The binder covers a largely hydrophobic surface on a phospholipid/glycerol acyltransferase domain-containing protein from Chloroflexota. Helices form most of this surface, bordered by a phenylalanine-bearing loop and the edge of a strand. The binder has 63 residues, arranged as an N-terminal tail and three helices. All structures and outcomes described here are computed, not measured.

Target sequence: MRPEDKENLALLRDHLRRHSAVVYFNHLFLGDGPLVITLLLDILGDSIRAISAVESRKHYDFSRDPVNASILRLAHPLGIRLFPVVQHYDRDAYSYAERMRGLRNLVKGAREILGQPGGIVVIAPEGTRSPDGALQKAQSGIAHLDRYGNSVCFFPVALIPKDNFKRGVSFGSIFELKTGRPFLAREILPEIPEGLSLADGMMLRLARLLPEGMRGFYAPYLNDR

Starting binder: MNMKLSGKEALKVMRRLVKEENKEAADAFANTLENLAIAERLGSKKAKRKALRIALKYREKYR

Co-folded model of the target and the binder:
């Protein structure tokens, strides 16, 4: 564990004593959410009151993804609350009423989770797994979570495969995890380049943890100049 | 805690952390994910079918 990770995790632990957090990561494979959640529970377990994850709605429907729909239902006995949401690219597969119900359930649930000390919402802001291991542009949803708790902090976790990503990654693949410093959304507002959103600003903090070849969409904004 | 690990190692940790009454569900979760990951990596229809069988068996139990 890097000295920086020890400090960052200690700051997050201290923050969770009175406040809540959104933990976000780059999306590489089916198991990265479970990997991040398990690590959080193991390291911060006594500081976590409630933990949840945002998931794409299509993976919750048996007609569309019977294997993942079955897997995600096992999260409940593990104590992980899921928020299935319809992604923008998938909006035509669901009625307006279905899309709005998912959003209302997310808002209600996020307020319950983030409204308490030790509440954590976990999200992959890209919304889809990266095909080449490089960061894609973030969806805006992560930024909206800020308003559902008092002093919600944002905590980036970089997933870095030890082996060459070109062969793909699996549950047997070794990842190095790197953490960034917990931050409040307002603290990064002055640093956001023109033309980028708050969600993009959060992703820039994640991209700094990644090797240059994994920075993808965000690489042009992260020069050492 | 180790910041270099695999999904397999993470699932072992998760099994240790869950209550005894939930260990069967944790095993089903881990076995399903492992077989699905094998299926995706190697294009294995056999591993995909095994993952589905495990998941369906426990879906009826846990809804």
């Amino acid at each position: 564990m890097r000295p920086e990770d020890k400090e960052n995790l200690a700051l997050l632990r201290d923050h969770l004593r009175r406040h809540s957090a959104v933990v976000y990561f780059n999306h590489l494979f089916l198991g990265d959410g479970p990997l991040v959640i398990t690590l959080l529970l193991d390291i911060l377990g006594d500081s976590i009151r409630a933990i949840s994850a945002v998931e794409s709605r299509k993976h919750y429907d048996f007609s569309r993804d019977p294997v993942n729909a079955s897997i995600l239902r096992l999260a409940h006995p593990l104590g992980i609350r899921l928020f299935p949401v319809v992604q923008h690219y998938d909006r035509d597969a669901y009625s307006y009423a279905e899309r709005m119900r998912g959003l209302r359930n997310l808002v209600k649930g996020a307020r319950e989770i983030l409204g308490q000390p030790g509440g954590i919402v976990v999200i992959a802001p890209e919304g889809t797994r990266s095909p080449d291991g490089a960061l894609q542009k973030a969806q805006s949803g992560i930024a909206h979570l800020d308003r559902y708790g008092n002093s919600v902090c944002f905590f980036p976790v970089a997933l870095i495969p030890k082996d060459n990503f070109k062969r793909g990654v699996s549950f047997g693949s070794i990842f190095e995890l790197k953490t960034g410093r917990p931050f409040l959304a307002r603290e990064i507002l002055p640093e956001i380049p023109e033309g980028l959103s708050l969600a993009d600003g959060m992703m820039l903090r994640l991209a700094r943890l990644l090797p240059e070849g994994m920075r993808g969409f965000y690489a042009p904004y992260l020069n050492d100049r | 805690m180790n910041m270099k690990l695999s999904g397999k190692e993470a699932l072992k940790v998760m099994r240790r952390l869950v209550k005894e009454e939930n260990k069967e569900a944790a095993d089903a979760f881990a076995n399903t994910l492992e077989n699905l990951a094998i299926a995706e990596r190697l294009g294995s229809k056999k591993a995909k079918r095994k993952a589905l069988r495990i998941a369906l068996k426990y879906r009826e139990k846990y809804r």

At the start, the binder's tail forms backbone hydrogen bonds with target Phe175 and Leu177. Helix 1 runs from target Phe171 toward Thr38 and Asp42, helix 2 covers target Leu30, Pro34, Ile71 and Leu74, and helix 3 meets target Pro66, Val67 and Ser70. Each mutant is made from, and compared with, the current lead, initially the starting binder. Swaps always refer to binder residues.

## Mutant 1

Ser6Val + Tyr62Met scores below the starting binder. Before the swaps, Ser6 lies against target Gly172 just ahead of helix 1, and Tyr62 in helix 3 grazes target Leu74. The mutant cannot be placed reliably, so its contacts are unknown. Serine often caps the start of a helix, a role valine could not fill, but either swap may be responsible.

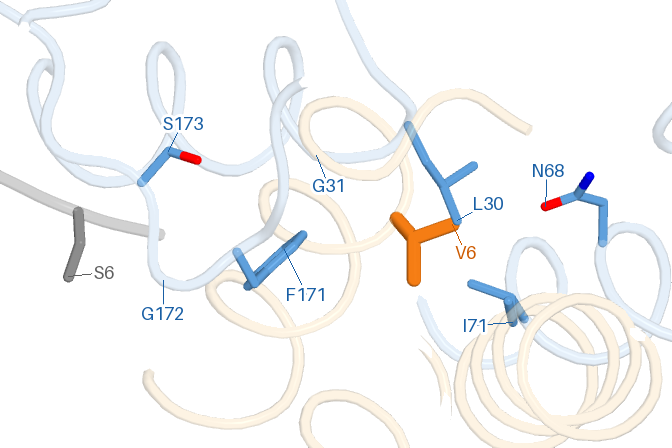
Ser6Val is overlaid on the earlier pose near target Phe171, Gly172 and Ser173, with the old side chain gray, the new one orange and target residues blue. Only one of the repeated predictions is pictured each time, with dashes for its possible hydrogen bonds; a bond that most other predictions lack is treated as absent in the text.

## Mutant 2

Leu11Ile + Val13Ala is a poorer predicted binder. In the current lead, these helix 1 residues touch separate patches: Leu11 meets target Phe171, and Val13 meets target Thr38 and Asp42. No dependable pose emerges for the mutant. Alanine may be too short to cover its patch, or isoleucine's branching may fit the ring less well.

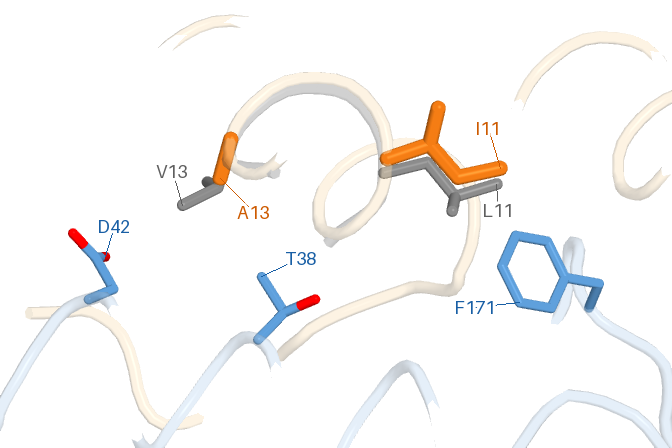
Leu11Ile + Val13Ala is shown with target Thr38, Asp42 and Phe171.

## Mutant 3

With Gly7Leu + Val13Ile, the modelled interface improves greatly. Gly7, at the start of helix 1, offers only a backbone hydrogen bond to target Phe171. Leucine keeps that bond and adds packing against target Phe29, Gly31, Pro34 and Phe171, while Ile13 retains valine's partners, target Thr38 and Asp42. Binder Glu34 and Glu40 also pick up target Phe171 and Leu30, respectively.

Filling a vacant hydrophobic space is a plausible explanation, although the two swaps are not tested apart. Both are carried forward.

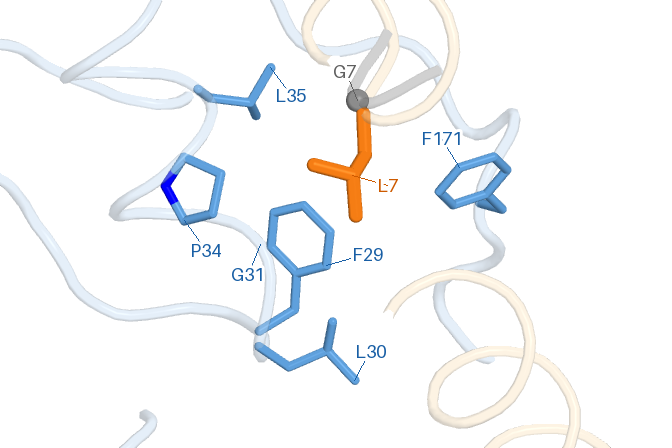
Gly7Leu is shown among target Phe29, Gly31, Pro34 and Phe171.

## Mutant 4

Ala30Phe + Ala37Ile is superior by the score. Both helix 2 alanines lie by target Phe171, though Ala30 only brushes it. Phe30 now rests against that ring and target Pro34, while Ile37 reaches target Phe29 and Ser170 instead. A few contacts change elsewhere, including the loss of a hydrogen bond from binder Arg41 to the backbone of target Gly168. The larger nonpolar side chains probably bury more of this hydrophobic region, and both join the current lead.

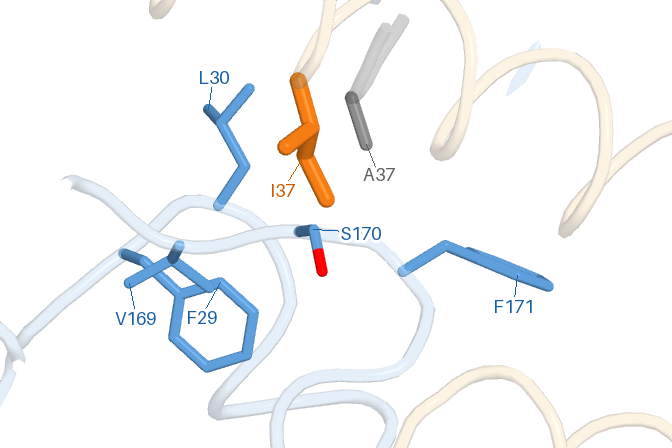
Ala37Ile is shown beside target Phe29, Leu30, Ser170 and Phe171.

## Mutant 5

Ile13Leu + Phe30His is expected to hurt. The binder adopts a different pose, in which neither new residue has a consistent partner. This gives up the packing of Ile13 on target Thr38 and Asp42, and of Phe30 on target Pro34 and Phe171. The more polar histidine ring may suit that nonpolar site poorly, though the altered shape at position 13 could also matter.

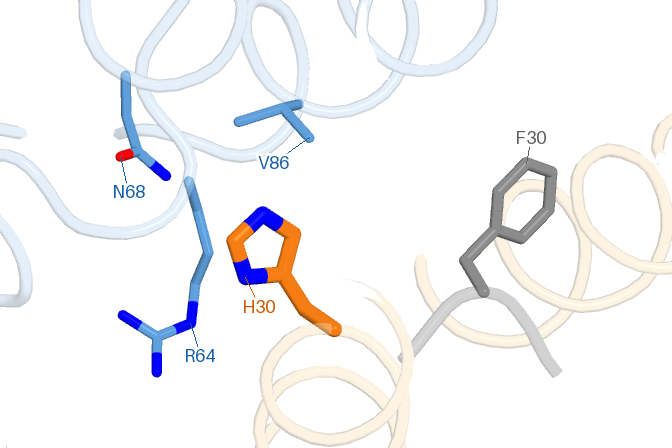
Phe30His is shown near target Arg64, Asn68 and Val86, with the old binder overlaid on the mutant's pose.

## Mutant 6

Leu33Met + Glu34Trp scores far below the current lead. Leu33 sits against target Leu30 and Pro34, and its helix 2 neighbor Glu34 against target Phe171. After the swaps, the binder's placement is uncertain. Tryptophan might crowd a ring already surrounded by binder side chains, and flexible methionine might pack less snugly than leucine.

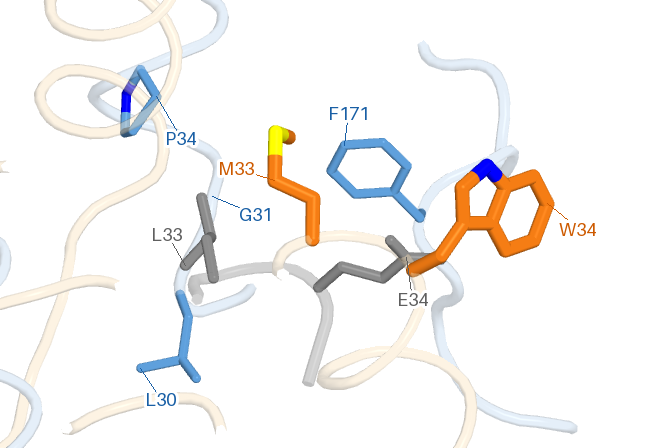
Leu33Met + Glu34Trp is overlaid on the earlier pose with target Leu30, Gly31, Pro34 and Phe171.

## Mutant 7

The swaps Ala10Asp + Glu40Gln give a much poorer predicted binder. Ala10 in helix 1 originally touches target Thr38, and Glu40 in helix 2 forms a salt bridge with target Arg129. The mutant sits differently and holds no regular contact at either position. Each swap has a plausible cost: aspartate brings charge into a packed site, and glutamine removes the charge that pairs with arginine.

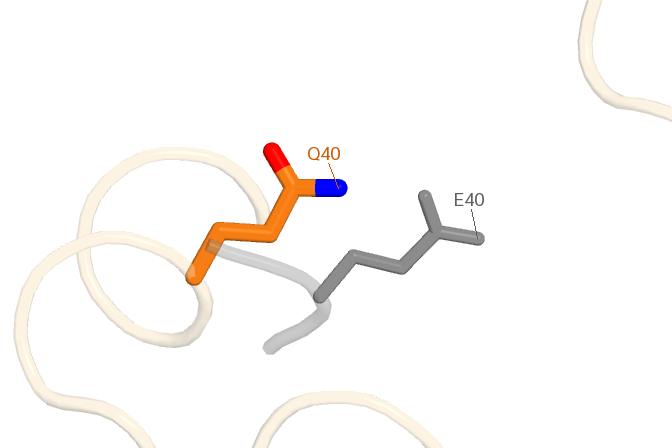
Glu40Gln is shown with the old binder overlaid on the mutant's pose and no target residue drawn.

## Mutant 8

Under Lys8Glu + Thr32Ser + Glu34Asp + Leu36Lys, the modelled interface deteriorates sharply. Glu8 preserves lysine's packing and backbone hydrogen bond with target Phe171. The pose shifts, however, and positions 32, 34 and 36 lose target Ile71, Phe171 and Val67, respectively. These losses point toward helix 2, where two side chains are shortened and a hydrophobic one becomes charged, without singling out one swap.

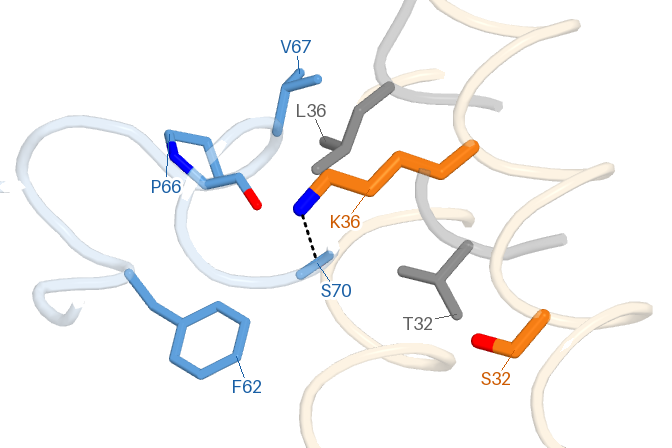
Thr32Ser + Leu36Lys is shown with target Phe62, Pro66, Val67 and Ser70, with the old binder overlaid on the mutant's pose.

## Mutant 9

Ala10Leu + Glu34Trp is markedly inferior by the score. The original residues touch target Thr38 and Phe171, respectively, and the mutant yields no trustworthy pose. Both swaps add bulk where room may be limited. Trp34 recurs from mutant 6, which casts suspicion on it, but again it has a companion swap.

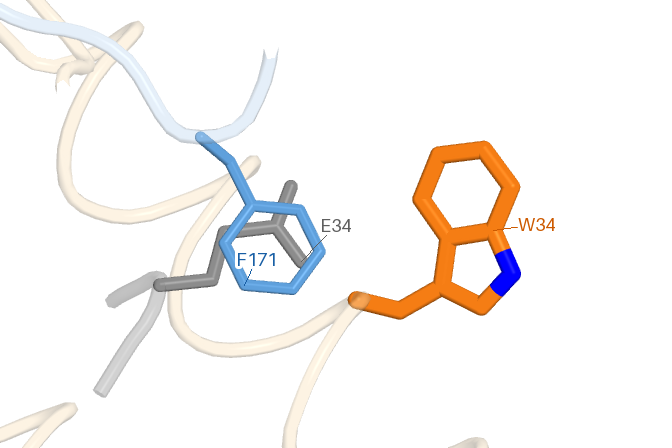
Glu34Trp is overlaid on the earlier pose beside target Phe171.

## Mutant 10

Leu5Ile + Arg59Phe is expected to hurt considerably. In the current lead, tail residue Leu5 touches target Leu35 and bonds through its backbone to target Phe175, while Arg59 in helix 3 lies against target Phe62. The mutant takes another pose, with neither position steadily engaged. The contacts do not reveal why it moves.

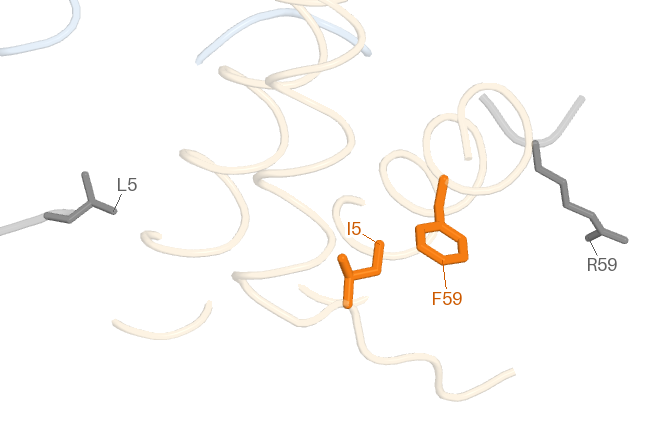
Leu5Ile + Arg59Phe is shown with the old binder overlaid on the mutant's pose and no target residue drawn.

## Mutant 11

Leu5Ile + Leu36Arg + Arg59Phe + Tyr62His scores above the current lead. Where Leu36 touches only target Val67, Arg36 spans target Leu30, Val67 and Ile71 and hydrogen-bonds to Asn68. Its long aliphatic stem and polar tip appear to suit this mixed patch. Position 59 leaves target Phe62 and lays its new ring against target Ser70, Arg73 and Leu74. Ile5 keeps the backbone bond to target Phe175 but loses Leu35, and position 62 has no lasting contact before or after.

Two of these swaps make up mutant 10, so adding Leu36Arg + Tyr62His reverses that outcome. The contacts suggest Arg36 as the reason, but it is not isolated. All four swaps are carried forward.

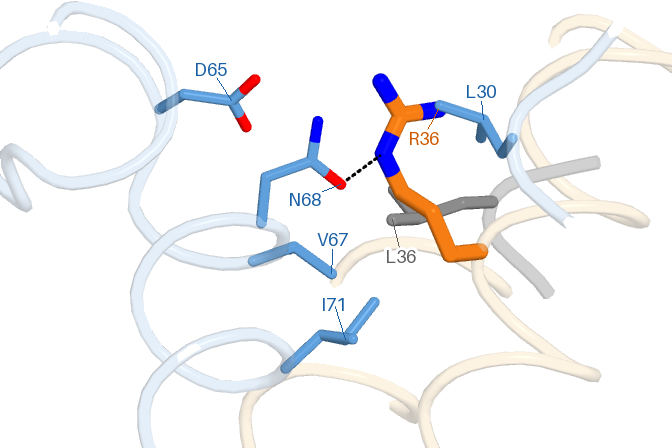
Leu36Arg is shown with target Leu30, Asp65, Val67, Asn68 and Ile71.

## Mutant 12

Leu33Tyr + Glu34Gly + Ala55Phe + Phe59Trp is a far poorer predicted binder. In the current lead, Leu33 meets target Ile71 and Glu34 meets target Phe171, while Ala55 skims target Ser70 and Leu74, which Phe59 also covers. The mutant cannot be positioned with confidence. Three enlarged side chains may overfill the interface, and glycine may destabilize helix 2.

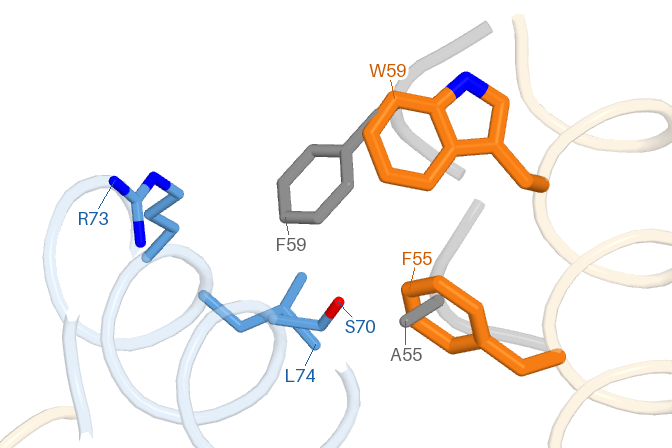
Ala55Phe + Phe59Trp is overlaid on the earlier pose with target Ser70, Arg73 and Leu74.

## Mutant 13

With Glu34Asp + Glu40Met, the modelled interface deteriorates. Asp34 keeps the negative charge but loses the packing on target Phe171, suggesting that glutamate's length is useful. Uncharged Met40 forfeits the salt bridge to target Arg129 and finds no regular replacement partner. Binder Phe30 also parts from target Phe171, and new contacts from binder Met14 and Val18 apparently do not compensate.

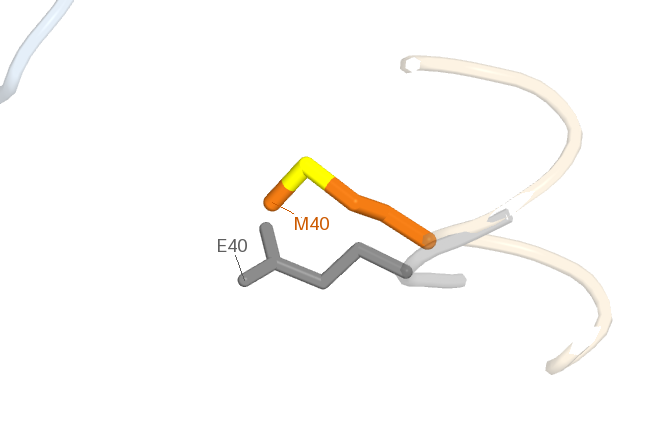
Glu40Met is shown with the old binder overlaid on the mutant's pose and no target residue drawn.

## Mutant 14

Ile13Tyr + Thr32Trp + Ile37Lys + Lys48Thr scores far below the current lead. The pose shifts, with Tyr13 keeping target Thr38 and Asp42 and adding a hydrogen bond to the latter's backbone. Position 32 moves from target Ile71 to Ser70, and position 48 in helix 3 loses target Val67. Whereas Ile37 nestles among target Phe29, Leu30, Ser170 and Phe171, Lys37 merely grazes Phe171. Lost hydrophobic packing may outweigh the added bond.

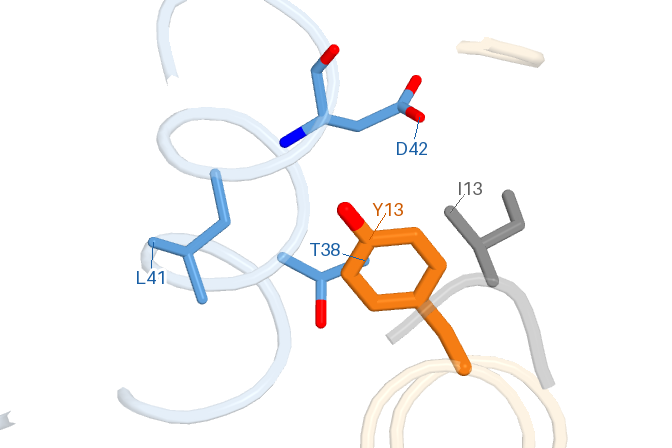
Ile13Tyr is shown beside target Thr38, Leu41 and Asp42.

## Mutant 15

Met1Lys + Arg41Lys scores about level with the current lead, which is retained. Binder Met1 lies against target Thr38, Leu39 and Asp42, with a backbone hydrogen bond to Asp42, whereas Lys1 makes only glancing contact. In helix 2, Arg41 touches target Ser170, and Lys41 just brushes that region. These contacts may matter little, or gains at binder positions 5 to 7 may offset their loss.

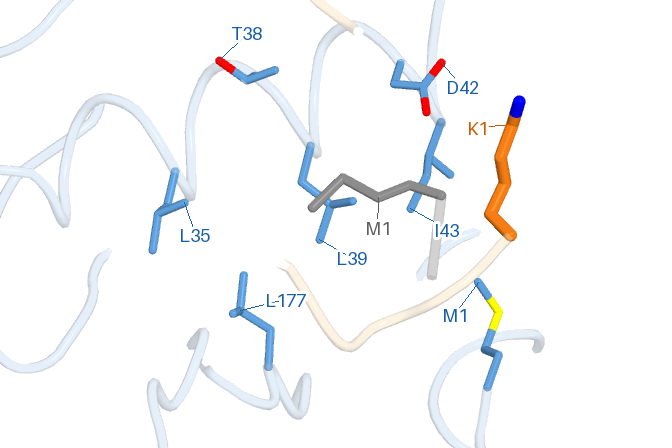
Met1Lys is shown with target Met1, Thr38, Leu39 and Asp42.

## Mutant 16

Ile37Ala + Phe59Arg is greatly inferior by the score. Both swaps restore starting residues. Ala37 gives up isoleucine's packing on target Phe29, Leu30, Ser170 and Phe171, leaving a faint touch on Phe29. Arg59 abandons target Ser70, Arg73 and Leu74 and scarcely reaches target Phe62. The result supports hydrophobic coverage at one or both sites.

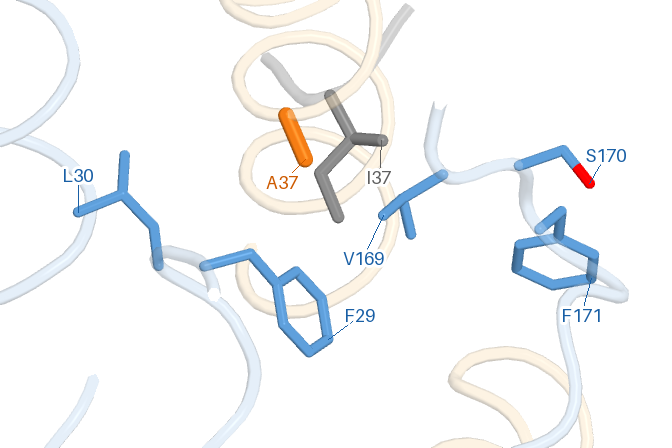
Ile37Ala is shown among target Phe29, Leu30, Ser170 and Phe171.

## Mutant 17

Met3Leu + Arg41Lys leaves the score essentially unchanged and is not carried forward. In the tail, Leu3 reproduces methionine's packing on target Met1, Asp5, Leu39 and Leu177, along with the backbone bond to Leu177. Position 41 trades target Ser170 for Gly168. Both swaps conserve side-chain character, which probably explains the tolerance.

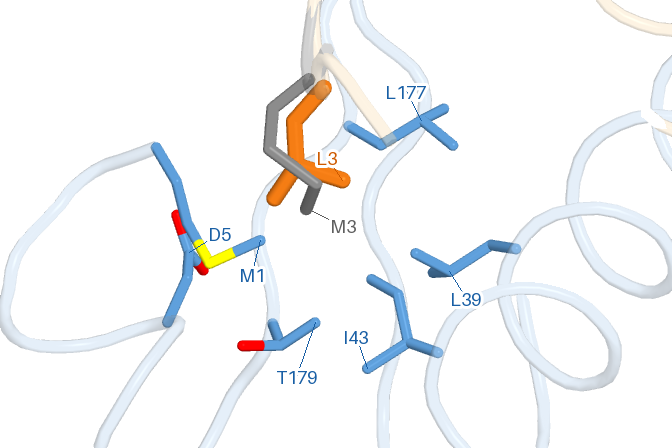
Met3Leu is shown with target Met1, Asp5, Leu39 and Leu177.

## The final design and the target's preferences

The best design is mutant 11, which scores far above the start and has a confidently predicted interface. It accumulates Leu5Ile + Gly7Leu + Val13Ile + Ala30Phe + Leu36Arg + Ala37Ile + Arg59Phe + Tyr62His.

Final binder: MNMKISLKEALKIMRRLVKEENKEAADAFFNTLENRIIAERLGSKKAKRKALRIALKYFEKHR

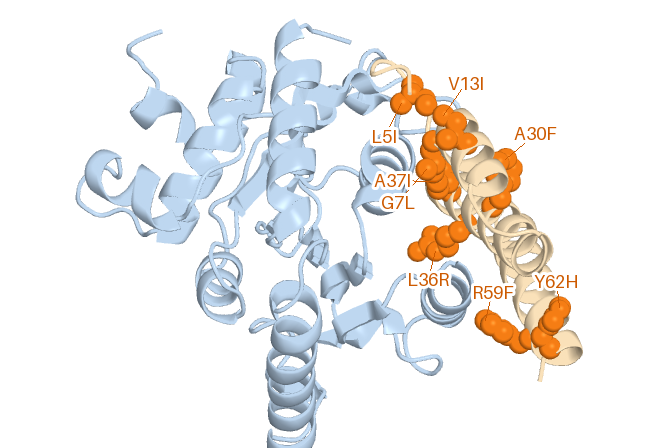
The final complex shows the target in pale blue and the binder in pale orange, with side chains that differ from the start as orange spheres.

The predictions favor hydrophobic coverage of target Phe171 and the nearby Phe29 and Leu30, supplied by binder Leu7, Leu11, Phe30 and Ile37. Along the target helix that carries Ile71 and Leu74, they favor aromatic rings at binder positions 29 and 59, and an arginine at 36 that both packs and hydrogen-bonds. The preferred design also has a β-branched residue at 13, a glutamate at 34 long enough to reach target Phe171, a negative charge at 40 for target Arg129, and a tail whose backbone pairs with target Phe175 and Leu177. Binder positions 1, 3 and 41 tolerate the swaps tried.

Because every mutant combines swaps, preferences at single positions remain inferences. With that limit, the predictions argue against bulk or charge at binder position 10, histidine at 30, tryptophan or shorter residues at 34, a small or charged residue at 37, removal of the charge at 40, and enlarging several interface side chains to big aromatics at once.